# Editing a minibinder against H-NS

The target is the nucleoid protein H-NS from Oxalobacteraceae, a member of a family that organizes bacterial DNA. The site is a mostly helical stretch that mixes hydrophobic and polar side chains.

Target sequence, possibly a single domain: MTDLSNYSLDQLKDLQTQIKNNIASREKDAIANVQQQILTLAESVGMTVAQLMNIKGKKTGKPVKTVEPRYRHPDSPELQWTGRGRKPHWIQAYIDTTGNDLDSLLIK

Starting binder, with 74 residues and three helices: SNYYSSESFEEELQKLLEELKKKIQELKDAKNSPNPDPKEIKEIQDEIKKILKDIFKLMGLKDDFKDFLYRINN

Structure prediction before any mutation:
């Protein structure tokens, strides 16, 4: 049991900052790891996460159903695009935010 | 033991991810079958959806998880 009454105010603030930074880092790593695993698994069956969650399942039965997506957002597994039709807004937002081009979103 | 064990959180997350991996493989096998059964595929997709909902709830990808972590930092 740590007795904090022996710490100076500066030491307490430093500890608070270290705890805050560690928590933030763990959250970021855990979310990224989980998102990456889910995205990789969805890609292995040619589906978006939204399709796995049955959010956009009403679009099935069209010729688009037989076309595999070419692009996927690495951080948002439901964001996929076949490369056909109008370019989704999330692609432009990704390019603007990261500076990467469209080829960086290609599914292997 | 404590009501909110950190070991329980990591173990449950890992278990859910392994279950997801197995069900995704089952979906892949079912979709690649020479005679795909739409009923079987639907059942597997329903299981995958349930697992994903559990993972998202555990990770708090909704506001509740983010609010919880925010309160810990403040």
């Amino acid at each position: 049991m740590t007795d904090l009454s022996n710490y100076s105010l500066d030491q307490l603030k430093d500890l608070q900052t270290q705890i805050k930074n560690n928590i933030a880092s763990r959250e970021k790593d855990a979310i990224a790891n989980v998102q990456q695993q889910i995205l990789t698994l969805a890609e292995s069956v040619g589906m978006t996460v939204a399709q796995l969650m049955n959010i956009k399942g009403k679009k099935t039965g069209k010729p688009v159903k037989t076309v595999e997506p070419r692009y996927r957002h690495p951080d948002s597994p439901e964001l996929q695009w076949t490369g056909r039709g109008r370019k989704p807004h999330w692609i432009q937002a990704y390019i603007d935010t990261t500076g990467n081009d469209l080829d960086s979103l290609l599914i292997k | 033991s404590n009501y909110y064990s950190s070991e329980s959180f990591e173990e449950e997350l890992q278990k859910l991810l392994e279950e997801l991996k197995k069900k995704i493989q089952e979906l892949k096998d079912a979709k690649n079958s020479p005679n795909p059964d739409p009923k079987e595929i639907k059942e597997i997709q329903d299981e995958i959806k349930k697992i994903l909902k559990d993972i998202f709830k555990l990770m708090g990808l909704k506001d509740d998880f983010k609010d919880f972590l925010y309160r810990i930092n403040n």

Binder helix 1 initially lies along target V34, Q37, L41 and V45, while helix 2 meets target I31, V34, I38, V49, L52 and M53. All structures are computed, and every verdict on binding comes from a prediction, with nothing measured. Each round edits the best binder so far, called the incumbent, and is compared with it.

## Round 1: I24H/I48L

How does the binder respond to I24H/I48L? It is predicted to bind far more weakly. In the incumbent, I24 rests against target L41, V45 and L52, and I48 also meets target L52. The variant cannot be placed reliably, but polar histidine is plausibly a poor match for this greasy patch.

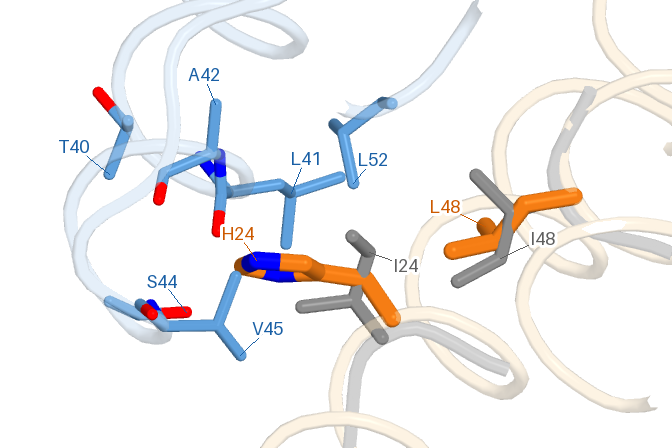
I24H/I48L overlaid on the earlier pose near target L41, V45 and L52, with old side chains gray, new ones orange and target residues blue. Only one of the repeated predictions is pictured each time, with dashes for its possible hydrogen bonds; only those that persist from model to model count as bonds in the text.

## Round 2: K49I/K53E

What does K49I/K53E do to helix 2? The pair is predicted to be strongly deleterious, and no dependable docking emerges. Both original lysines lean on target M53. Their long carbon stems may suit methionine better than a branched isoleucine or an acidic glutamate does.

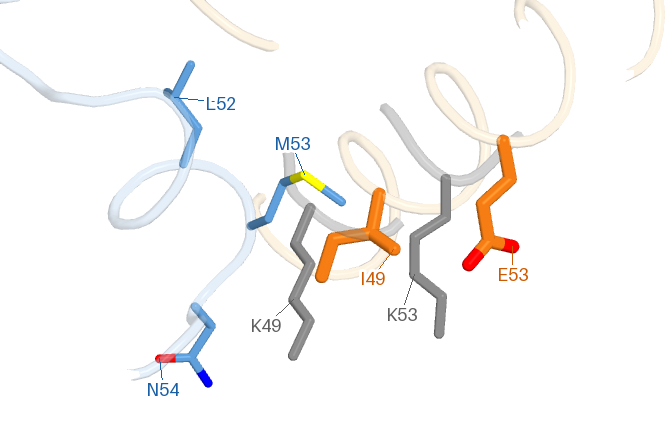
K49I/K53E near target L52, M53 and N54.

## Round 3: L17F/L52D

Where does L17F/L52D leave the design? It ranks far worse, with its placement uncertain. Binder L17 originally touches target V34 and Q37, and binder L52 nestles among target I38, L52 and M53. Burying aspartate's charge in that hydrophobic cluster is the likelier cost.

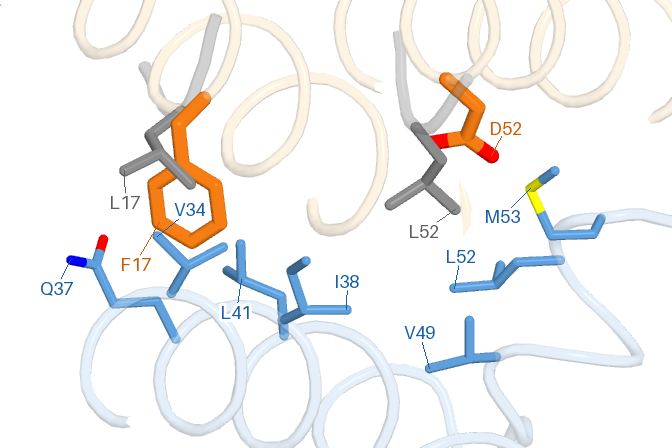
L17F/L52D overlaid on the earlier pose near target V34, Q37, I38, L52 and M53.

## Round 4: I55L/I72V

What comes of the conservative swaps I55L/I72V? The variant is predicted to bind more tightly and becomes the incumbent. Binder L55 keeps isoleucine's contact with target I38. On helix 3, V72 reaches target V49, whereas I72 had no lasting partner. That added hydrophobic contact may help, though neither edit is tested alone.

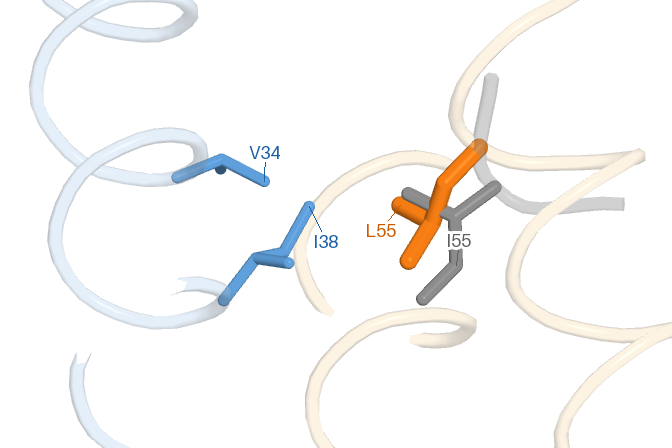
I55L beside target V34 and I38.

## Round 5: S6A/E10I/F68W/N73L

How does S6A/E10I/F68W/N73L fare? This better predicted binder takes over as the incumbent. On helix 1, A6 gains a contact with target E27, and I10 settles on target A30, which glutamate only grazed. On helix 3, W68 adds target I38 to phenylalanine's partners Q35 and L39, while L73 newly reaches target V49 and I55. Together the edits probably bury more nonpolar surface.

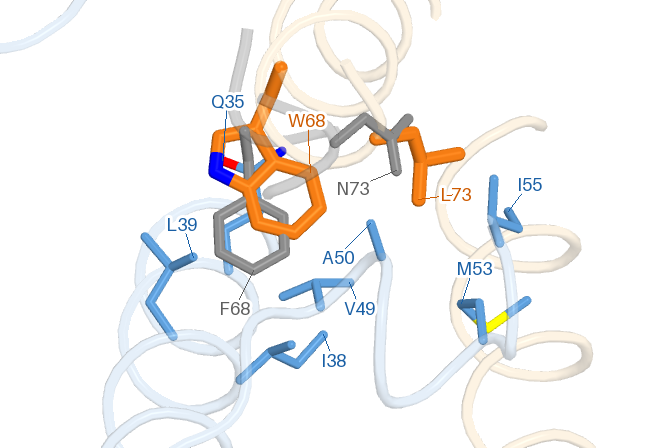
F68W/N73L near target Q35, I38, L39, V49 and I55.

## Round 6: L13M/L17N

What happens on helix 1 with L13M/L17N? The design is predicted to bind more weakly. M13 keeps leucine's partners, target A30, I31 and V34. N17 turns a packing contact with target Q37 into a hydrogen bond and also touches target V34. The bond may not repay the cost of drying out a polar amide beside valine.

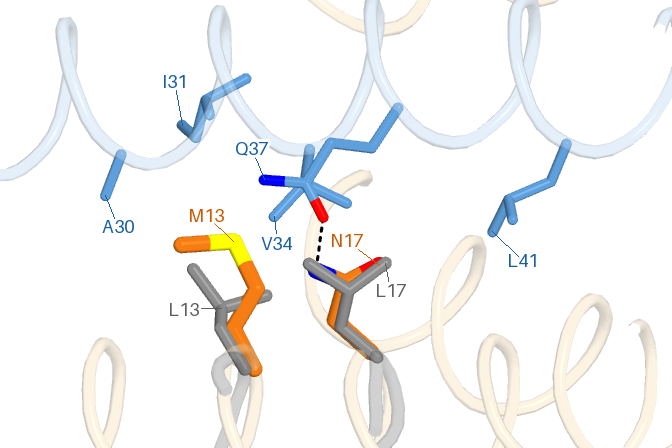
L13M/L17N near target A30, I31, V34 and Q37.

## Round 7: I10Y/Q45V/F65L/R71Q

What is the effect of I10Y/Q45V/F65L/R71Q? The result is a poorer predicted binder. Y10 retains target A30 and hydrogen-bonds to the backbone of target E27, while V45, L65 and Q71 only skim the target. Elsewhere, binder A6 loses target E27 and binder I24 loses target L52. The bulky tyrosine may crowd its neighbour A6.

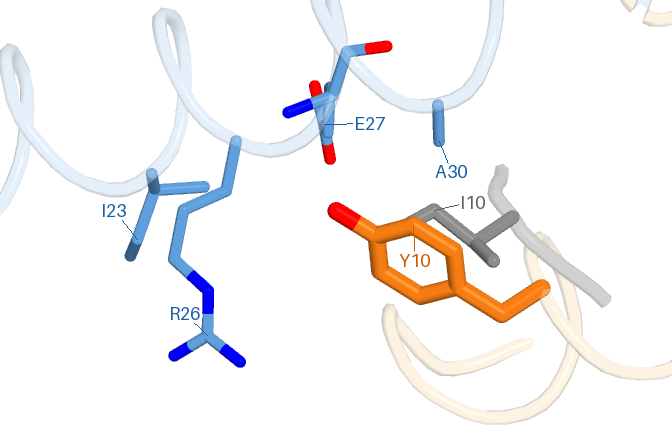
I10Y near target R26, E27 and A30.

## Round 8: F65Y/L73M

Does F65Y/L73M change the ranking? The design ranks about the same, so the incumbent stays. Loop residue Y65 brushes target Q35 just as phenylalanine did. M73 holds on to target I55 and exchanges target V49 for M53, apparently an even trade between hydrophobic partners.

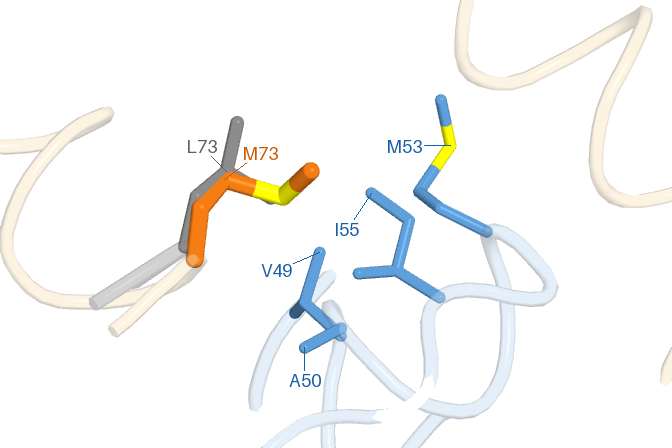
L73M near target V49, M53 and I55, with the old binder overlaid on the new pose.

## Round 9: L17F/K21R

How does L17F behave when paired with K21R? The pair is predicted to be neutral. F17 spreads from target Q37 onto V34, I38 and L41. R21 keeps target L41 but drops lysine's hydrogen bond to target Q37, and binder W68 loses target I38. Gains and losses may cancel. Phenylalanine's acceptance here points further toward L52D as the trouble in round 3.

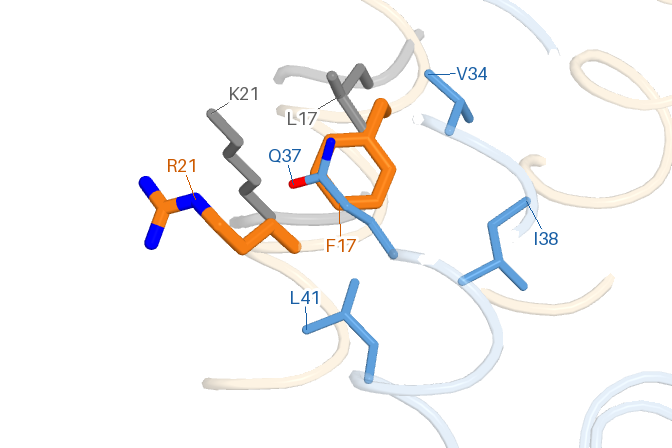
L17F/K21R near target V34, Q37, I38 and L41.

## Round 10: A6Q/K49Y

What follows from A6Q/K49Y? Predicted binding is essentially unchanged. Q6 makes only glancing contact with target E27, where alanine sat closely. Y49 takes over lysine's contact with target M53, while binder K53 loses its own. An aromatic face seems an acceptable substitute for a lysine stem here.

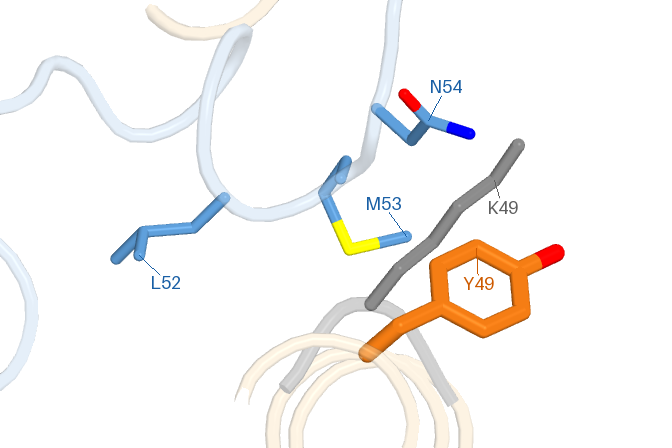
K49Y near target L52, M53 and N54.

## Round 11: Q45Y/M59L

How does helix 2 take Q45Y/M59L? The edits are predicted to be deleterious. Y45 presses on target M47 and L52, which glutamine merely brushed, but L59 keeps only target I31 of methionine's partners, losing V34. Binder L13, I24 and L52 also lose target A30, L52 and I38, respectively. The new packing may come at the expense of the central fit.

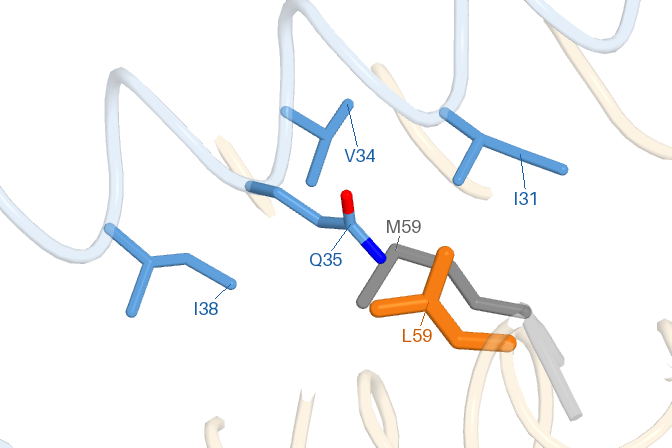
M59L near target I31, V34, Q35 and I38.

## Round 12: E26Q/K31M

Does removing charges with E26Q/K31M matter? The ranking hardly moves. Binder position 26 stays off the interface, and M31 gives up lysine's faint contact with target V45 and M47. Neither charge appears to contribute much.

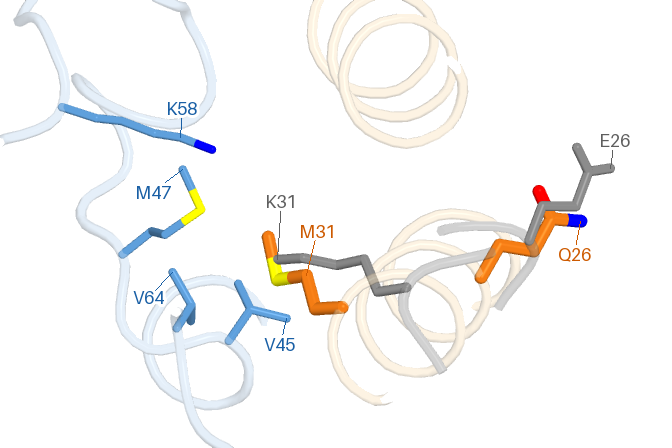
E26Q/K31M with target V45, M47, K58 and V64.

## Round 13: E7A/I24V/K31R/D46R

What does E7A/I24V/K31R/D46R bring? The combination is predicted to be neutral. The shorter V24 keeps target L41 but lets go of target V45 and L52. R31 now lies against target V45 and hydrogen-bonds to its backbone, perhaps compensating. Binder positions 7 and 46 remain without steady partners.

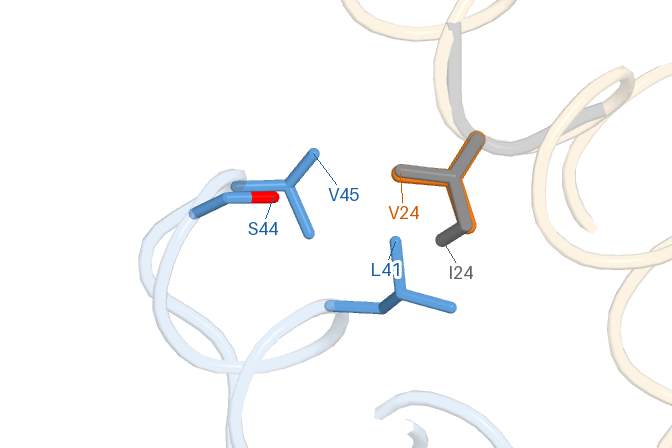
I24V near target L41, S44 and V45, with the old binder overlaid on the new pose.

## Round 14: Q45L/F65I

How does Q45L/F65I compare? The variant is predicted to bind more tightly, making it the new incumbent. L45 turns glutamine's passing contact with target M47 into hydrophobic packing, while I65 lightly touches target I31 and Q35. Binder V72 gains a backbone hydrogen bond with target A50, although binder I24 and W68 shed contacts. Leucine may offer reach without tyrosine's bulk, but its share of the gain is unknown.

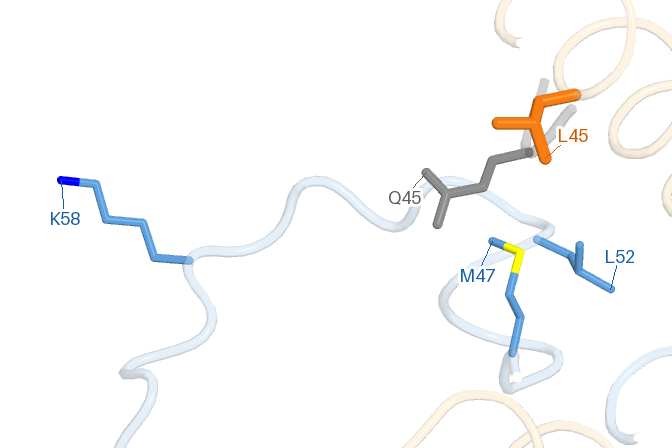
Q45L near target M47, L52 and K58.

## Round 15: S5T/K28R

What difference does S5T/K28R make? The design ranks level with the incumbent. T5, like serine, only skirts target E27. R28 preserves lysine's hydrogen bond to target S44 but not its packing on target S44 and V45, so either basic residue seems to serve.

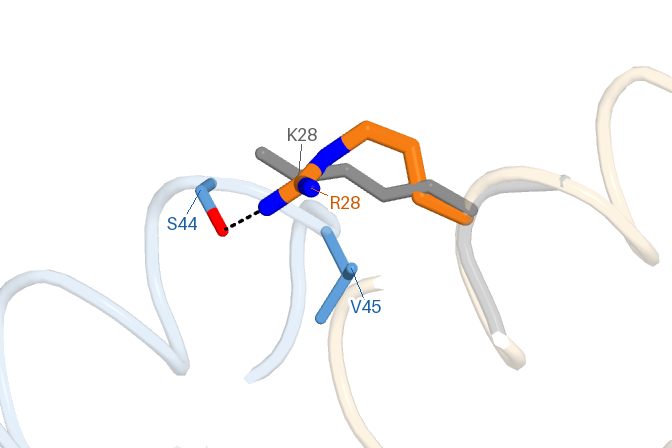
K28R near target S44 and V45, with the old binder overlaid on the new pose.

## Round 16: I10V/L13V/K49Y/L73F

Where does I10V/L13V/K49Y/L73F land? It is a much poorer predicted binder. V10 loses target A30, and V13 loses target A30 and I31, keeping only V34. Y49 still meets target M53, while F73 swaps target V49 for I55. Since K49Y was tolerated earlier, the shortened helix 1 side chains are plausible causes, though F73 may contribute.

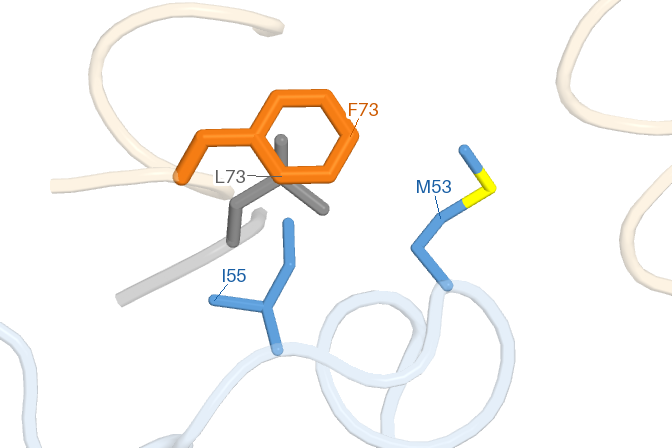
L73F near target M53 and I55, with the old binder overlaid on the new pose.

## Round 17: S5H/A6G/L52M/F56Y

What results from S5H/A6G/L52M/F56Y? The design ranks worse. H5 loses serine's faint touch on target E27, and G6 loses alanine's packing on target I23 and E27. Binder M52 trades target I38 for V49. Y56 broadens its contacts and hydrogen-bonds to target Q35, but binder V72 loses its backbone bond. These losses, along with glycine's tendency to loosen a helix, may outweigh the gains.

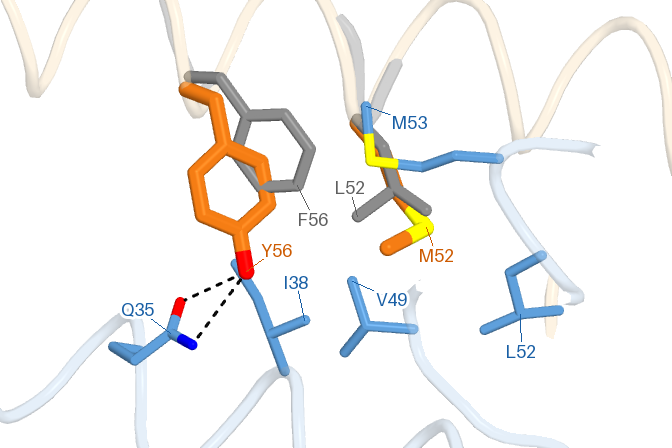
L52M/F56Y near target Q35, I38, V49, L52 and M53.

## Round 18: F9D/K62E

What happens when F9D/K62E adds acidic side chains? The binder is predicted to bind far more weakly. F9 had covered target E27 and I31, and K62 had formed a salt bridge with target E27. Neither replacement holds a contact, the binder shifts, and its L13 leaves target A30, I31 and V34. Repulsion from target E27 and lost aromatic packing probably both matter.

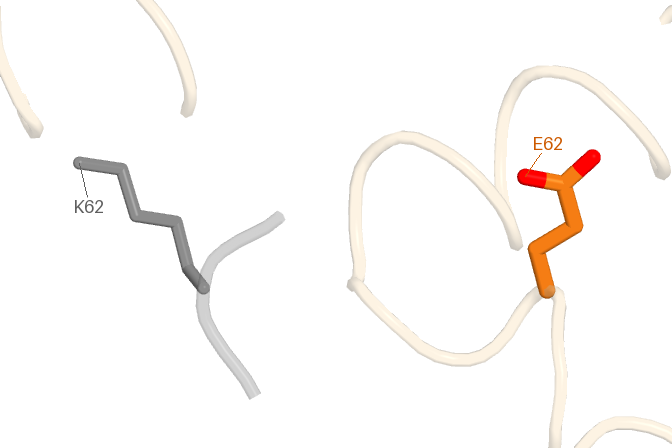
F9D/K62E with the old binder overlaid on the new pose and no target residue near enough to draw.

## Round 19: I24V/E47Q

How does I24V do alongside E47Q? The pair is predicted to be neutral. V24 keeps target L41 and loses target V45, while binder position 47 stays off the interface. Valine therefore seems adequate even without R31, unlike the polar histidine suspected in round 1.

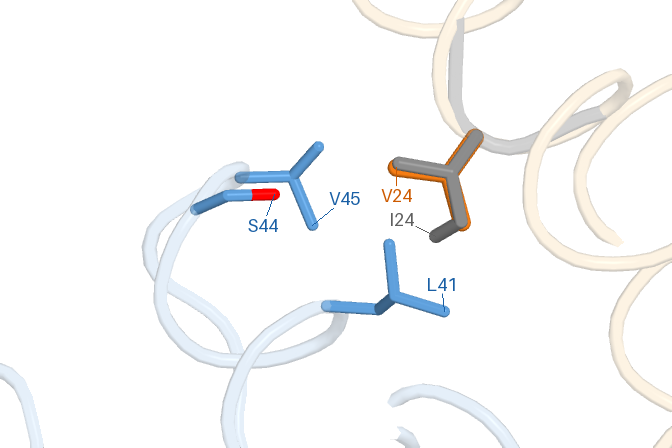
I24V near target L41, S44 and V45, with the old binder overlaid on the new pose.

## What the target wants from a binder

The best design is the incumbent from round 14, carrying S6A/E10I/Q45L/I55L/F65I/F68W/I72V/N73L. It ranks far better than the start, and its interface is confidently modelled.

Final sequence: SNYYSAESFIEELQKLLEELKKKIQELKDAKNSPNPDPKEIKEILDEIKKILKDLFKLMGLKDDIKDWLYRVLN

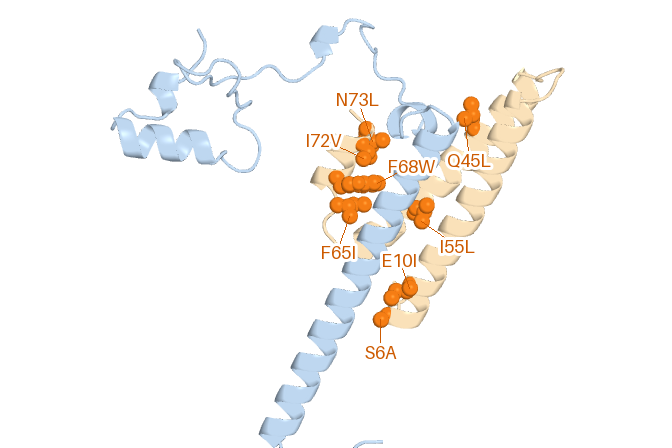
The final complex, with the target pale blue, the binder pale orange and side chains that differ from the start as orange spheres.

The predictions favor a long hydrophobic face, although edits always come in groups and single-position preferences are inferences. On binder helix 1, they favor F9, I10 and L13 over target E27, A30, I31 and V34. Binder position 17 takes leucine or phenylalanine, and position 24 takes isoleucine or valine against target L41.

On binder helix 2, the favored arrangement has L45 against target M47, L52 among target I38, L52 and M53, L55 against target I38, and M59 against target I31. Lysine or tyrosine at binder position 49 covers target M53. Helix 3 extends the face with W68 on target Q35 and the aliphatic V72 and L73 on target V49.

At the rim, the predictions favor basic side chains: binder K62 opposite target E27, and lysine or arginine at binder position 28 beside target S44. They argue against acids near target E27 or M53, polar groups in the hydrophobic core, and shortening binder positions 10 and 13 together. Extra bulk or a new hydrogen bond is no guarantee of tighter predicted binding when established packing is lost.